# A nanobody against a holo-[acyl-carrier-protein] synthase

The target, holo-[acyl-carrier-protein] synthase from a Nitrospirota bacterium: MILGVGVDIVSNQRIEEAVQTFDAFLERIYTKDEIAYCYKRAKPYPSLAARFAAKEAMIKAIPSCEAIPMTEIEVVVEDNGQPSIQPGKTLKEELDKAGATAVHLSISHEKSYSVAYIVIEKTG

The starting nanobody: QVQLQESGGGLVQAGGSLRLSCAASGRTFSRLTMGWFRKAPGKEREFVAAITGFGGFTYYADSVKGRFAFSRDNAKNTVYLQMNSLKPEDTAVYYCVAEDSSYGPAYRESDYDYWGQGTQVTVSS

The site was largely helical, with target Arg14 and Glu56 bordering a hydrophobic patch that included Phe22, Phe25 and Phe52. All three binding loops of the nanobody reached it: CDR1 near target Glu66, CDR2 over the phenylalanines, and CDR3 along the helix bearing Arg14. Numbering is sequential along each chain, without an antibody scheme.

All structures and outcomes here came from computational prediction, and real binding may differ. Each mutant was compared with the template, the best nanobody up to that point.

## CDR3 and the neighbouring loops

Asparagine in place of both Ser30 and Ser102 was predicted to be tolerated. The new amides kept the serines' hydrogen bonds, to target Glu66 and Glu56 respectively, so one small polar group apparently served as well as another. The template stayed as it was.

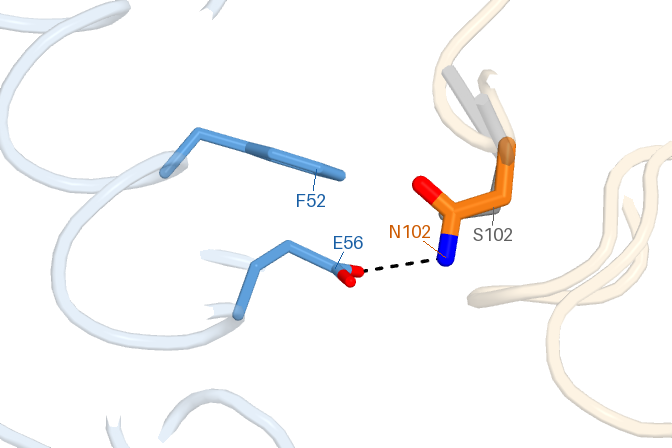
Asparagine in place of Ser102 near target Phe52 and Glu56, with the old side chain gray, the new one orange and target residues blue. Each close-up shows one of several predicted models, with close polar atoms joined by dashes; the text goes by what most predictions agree on, which may be fewer bonds.

With valine in place of Tyr103, the nanobody was expected to be a stronger binder, and it became the template. Tyrosine had lain against target Val10, Arg14, Ile15 and Phe52 and made hydrogen bonds to Ser11 and Arg14. Valine gave up those bonds and Val10 but gained Phe25, while binder Arg31 lost its packing in CDR1. A compact, branched side chain may have seated better in this hydrophobic recess.

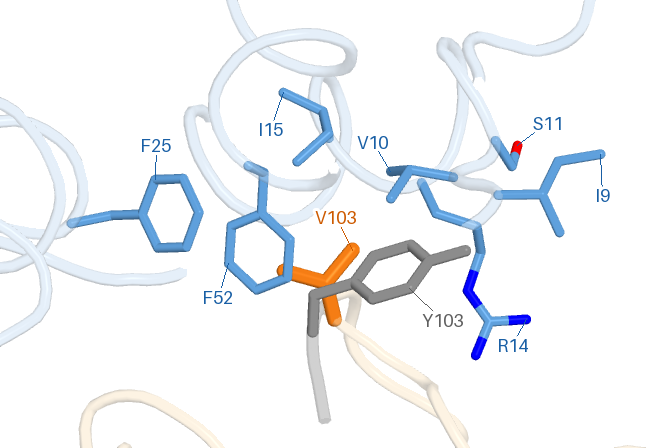
Valine in place of Tyr103, among target Val10, Ser11, Arg14, Ile15, Phe25 and Phe52.

Isoleucine in place of Val103, together with glutamine in place of Gly104, was predicted to be severely damaging. No reliable binding arrangement emerged. Gly104 had lain close to target Arg14, Ala18 and Phe22, so crowding was plausible, although either substitution could have been responsible.

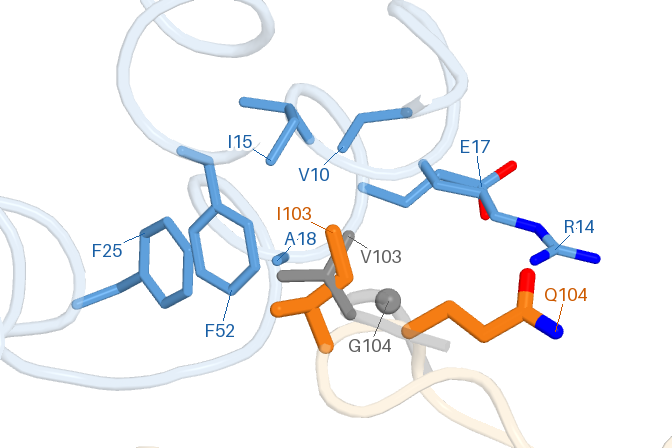
Isoleucine in place of Val103 and glutamine in place of Gly104, near target Arg14, Ile15, Ala18, Phe25 and Phe52.

A mutant with tyrosine in place of Val103 and asparagine in place of Gly104 was expected to be a far weaker binder. It too could not be placed with confidence. Because the starting nanobody had accommodated Tyr103, the result pointed to the loss of glycine.

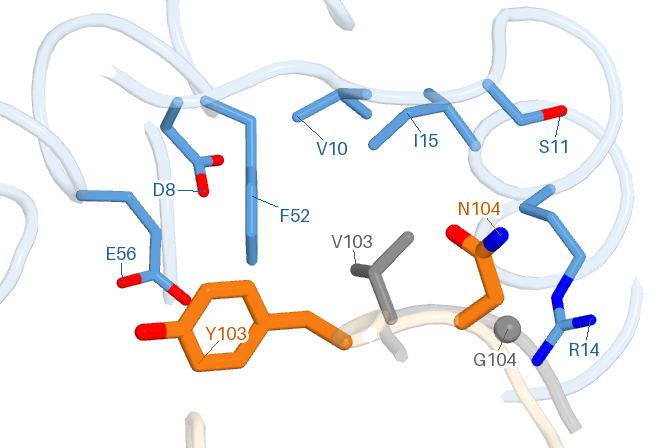
Tyrosine in place of Val103 and asparagine in place of Gly104, laid onto the template's pose near target Val10, Arg14, Ile15 and Phe52.

Little change in binding was predicted for valine in place of Ser30 with histidine in place of Ser102, and neither was kept. Valine still touched target Glu66 but could not hydrogen-bond to it. Position 102, now bonded to target Arg14 in the template, switched to Asp8. Neither of the serines' bonds seemed essential.

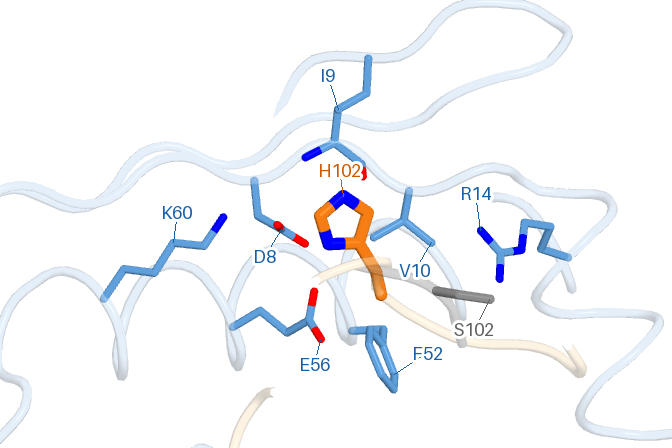
Histidine in place of Ser102, near target Asp8, Arg14 and Glu56.

Isoleucine in place of both Phe57 and Gly104 was predicted to be highly damaging, leaving no credible complex. Phe57 had covered target Phe22, Ala24, Phe25 and Arg28. Losing its flat ring, adding bulk at position 104, or both could have been the cause.

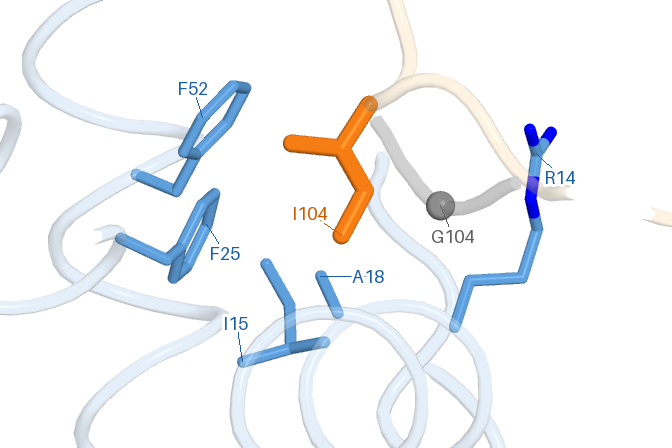
Isoleucine in place of Gly104, near target Arg14, Ile15, Ala18, Phe25 and Phe52.

## The aromatic patch and its rim

Tyrosine in place of Phe54 was predicted to be advantageous and was carried forward. Phenylalanine had touched target Phe52, Glu56, Ile59 and Met70, whereas tyrosine lay against Phe22, Phe25, Ile29 and Phe52. The hydroxyl made no evident hydrogen bond, so the gain probably came from the ring settling among the target's aromatic residues. Binder Arg31 also regained target Ile59, and the backbone of binder Pro105 bonded to target Arg14.

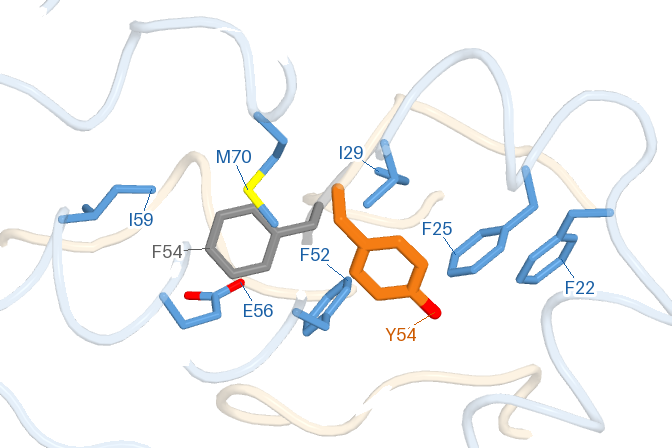
Tyrosine in place of Phe54, among target Phe22, Phe25, Ile29, Phe52, Glu56, Ile59 and Met70.

Aspartate in place of Gly56 and lysine in place of Ser102 gave what was expected to be a stronger binder, and both entered the template. Like their predecessors, they only grazed target Arg28 and Arg14 respectively, and the Pro105 hydrogen bond disappeared. Aspartate might have complemented the charge of Arg28, but the contacts did not explain the gain or assign it to either substitution.

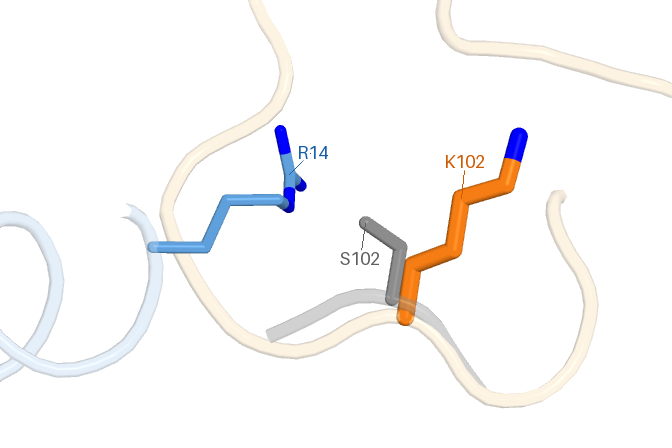
Lysine in place of Ser102, beside target Arg14.

Valine in place of Ala106 was predicted to be tolerated, with no advantage, and was set aside. Unlike alanine, it reached target Phe22, and binder Arg108 and Asp111 formed salt bridges with target Glu17 and Arg14. However, binder Tyr54 and Tyr59 lost Phe22, and Gly104 lost its backbone bond to target Arg14. Gains and losses seemingly cancelled.

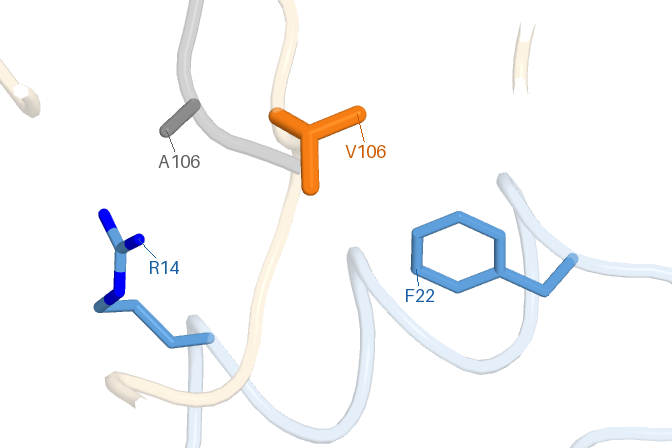
Valine in place of Ala106, near target Arg14 and Phe22.

Much weaker binding was expected from arginine in place of Asp56 combined with threonine in place of Ser101. The nanobody adopted a different pose, with position 56 brushing target Glu66 instead of Arg28, while position 101 still had no steady contact. Repulsion between the two arginines was a possible cause, though threonine's part was not separated.

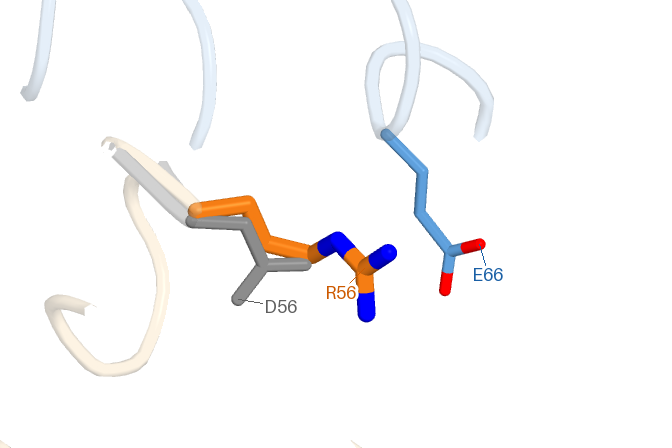
Arginine in place of Asp56 near target Glu66, with the template laid onto the new pose.

Histidine in place of Ser30 made no appreciable difference to predicted binding and was not retained. Its ring rested on target Glu66, which serine had by then only skimmed. Extra contact at this edge appeared to be worth little.

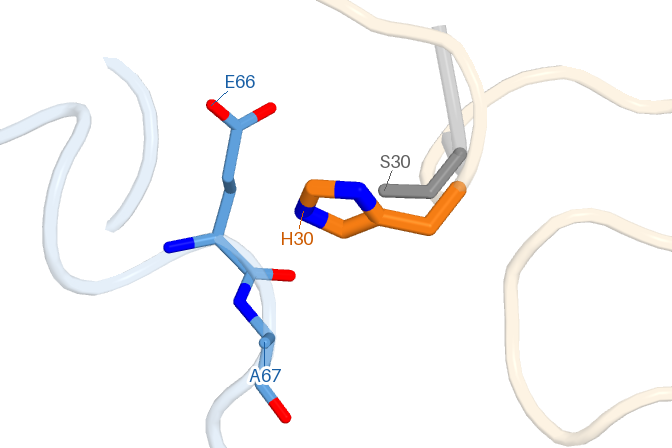
Histidine in place of Ser30, beside target Glu66 and Ala67.

Serine in place of Thr33, paired with valine in place of Ala106, was predicted to be advantageous, and this mutant became the template. Position 33 had no steady target contact before or after. Val106 lightly touched target Arg14, and binder Pro105 recovered its backbone bond to that residue. Since valine alone had been neutral, Ser33 probably contributed, perhaps by letting the loops settle, on its own or together with Val106.

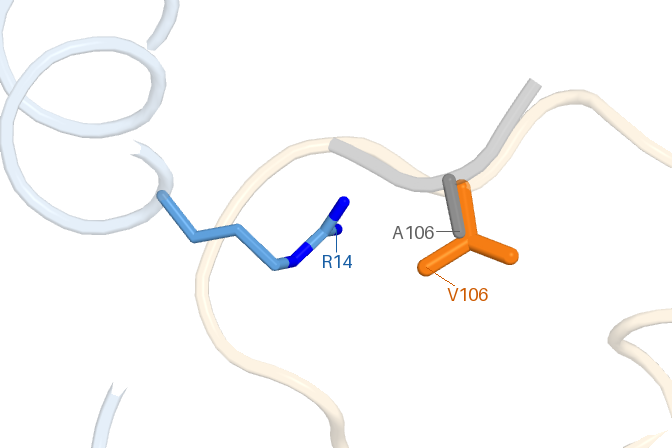
Valine in place of Ala106, beside target Arg14.

## The central residues of CDR2 and CDR3

The mutant carrying glutamate in place of Gly55 was expected to be a weaker binder. Glutamate touched target Ile29 and hydrogen-bonded to the backbone of Met70, but glycine's backbone bond to Arg28 was lost. The new contacts apparently did not repay that loss, or the cost of putting a charge beside a hydrophobic residue.

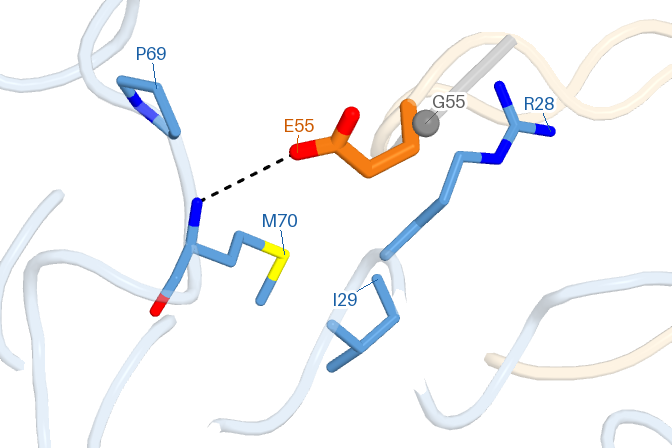
Glutamate in place of Gly55, near target Arg28, Ile29, Pro69 and Met70.

Leucine in place of Gly104 was predicted to be very damaging. It packed against target Ala18 and Phe22, but the pose shifted, and the backbones of binder residues 103 and 104 both lost their bonds to target Arg14. As with glutamine, asparagine and isoleucine, a side chain here seemed to keep the loop from lying close to the helix.

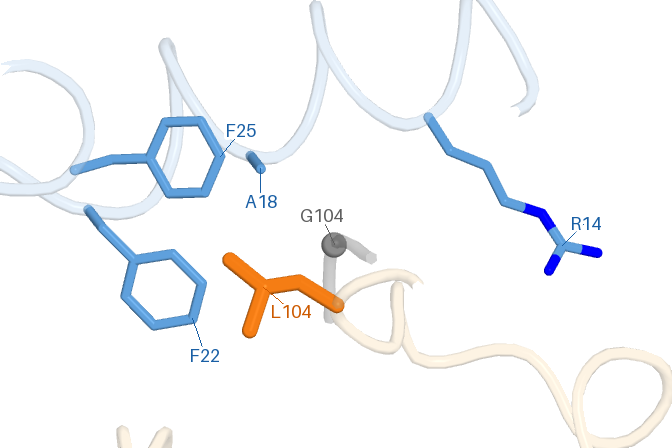
Leucine in place of Gly104, near target Arg14, Ala18, Phe22 and Phe25.

A far weaker binder was expected with isoleucine in place of Ser30 and glutamate in place of Tyr54. No dependable pose was found. Position 30 had accepted varied residues, so the likelier cause was a carboxylate replacing the ring that had met target Phe22, Phe25 and Phe52, although it was not tested alone.

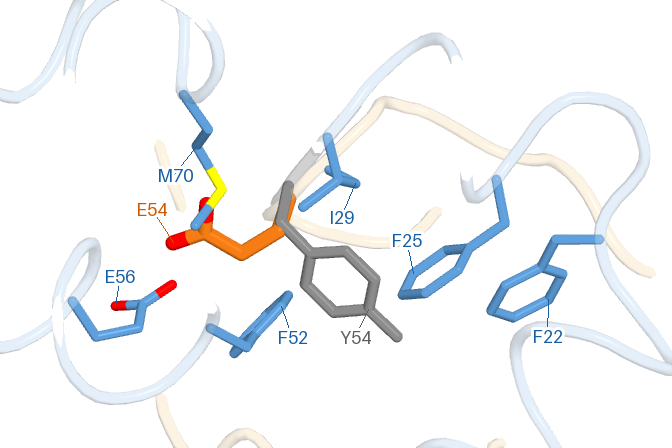
Glutamate in place of Tyr54, laid onto the template's pose near target Phe22, Phe25, Ile29 and Phe52.

Aspartate in place of Pro105 was predicted to be severely damaging. Proline had packed against target Glu17, Thr21 and Phe22 and bonded through its backbone to Arg14. Aspartate kept only a glancing contact with Arg14, and binder Gly104 lost its bond too. Proline's ring probably supplied both a nonpolar surface and the shape of the turn.

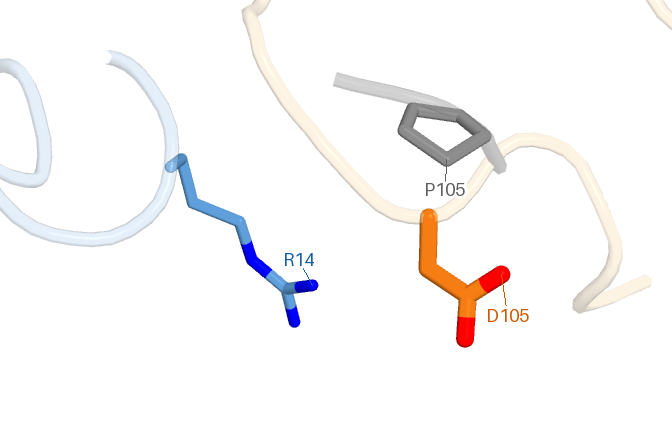
Aspartate in place of Pro105 near target Arg14, with the template laid onto the new pose.

With aspartate in place of Phe57, the nanobody was expected to be a much weaker binder. The ring had spanned target Phe22, Ala24, Phe25, Arg28 and Ile29, and without it no convincing complex formed. A short, charged side chain presumably could not cover this mostly nonpolar surface, even with Arg28 nearby.

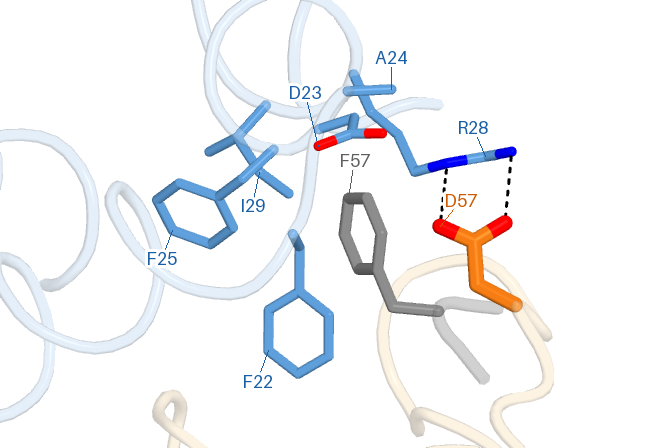
Aspartate in place of Phe57, near target Phe22, Ala24, Phe25, Arg28 and Ile29.

## The preferences of the site

The best design carried Ser33, Tyr54, Asp56, Lys102, Val103 and Val106. It had a confidently modelled interface and was expected to be a far stronger binder than the starting nanobody.

Its sequence: QVQLQESGGGLVQAGGSLRLSCAASGRTFSRLSMGWFRKAPGKEREFVAAITGYGDFTYYADSVKGRFAFSRDNAKNTVYLQMNSLKPEDTAVYYCVAEDSKVGPVYRESDYDYWGQGTQVTVSS

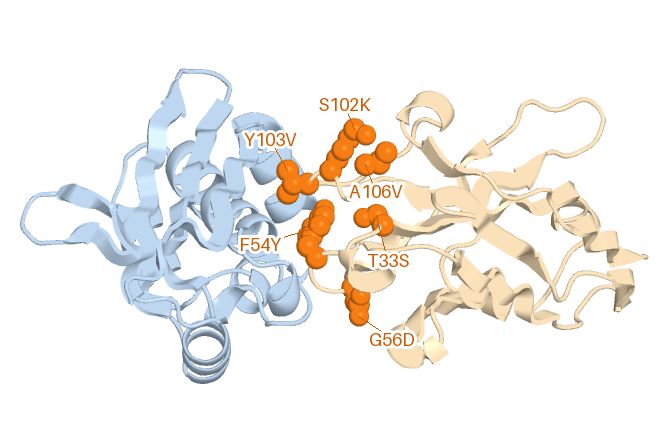
The final complex, with the target pale blue, the binder pale orange and side chains that differ from the start as orange spheres.

The predictions favored aromatic rings at binder positions 54 and 57, preferably tyrosine at 54, over the target's phenylalanine patch, with binder Thr52 and Tyr59 also covering target Phe22. In CDR3 they favored compact, hydrophobic Val103 against target Ile15, Phe25 and Phe52, followed by Gly104 and Pro105, all three bonding through the backbone to target Arg14. Binder Gly55 offered its backbone to target Arg28, and binder Arg31 formed a salt bridge with target Glu56.

Peripheral positions 30 and 102 accepted varied side chains, and added contacts alone were a poor guide to improvement. The predictions argued against replacing glycine at 55 or 104, against acidic residues at 57, 105 and probably 54, and more tentatively against a positive charge at 56.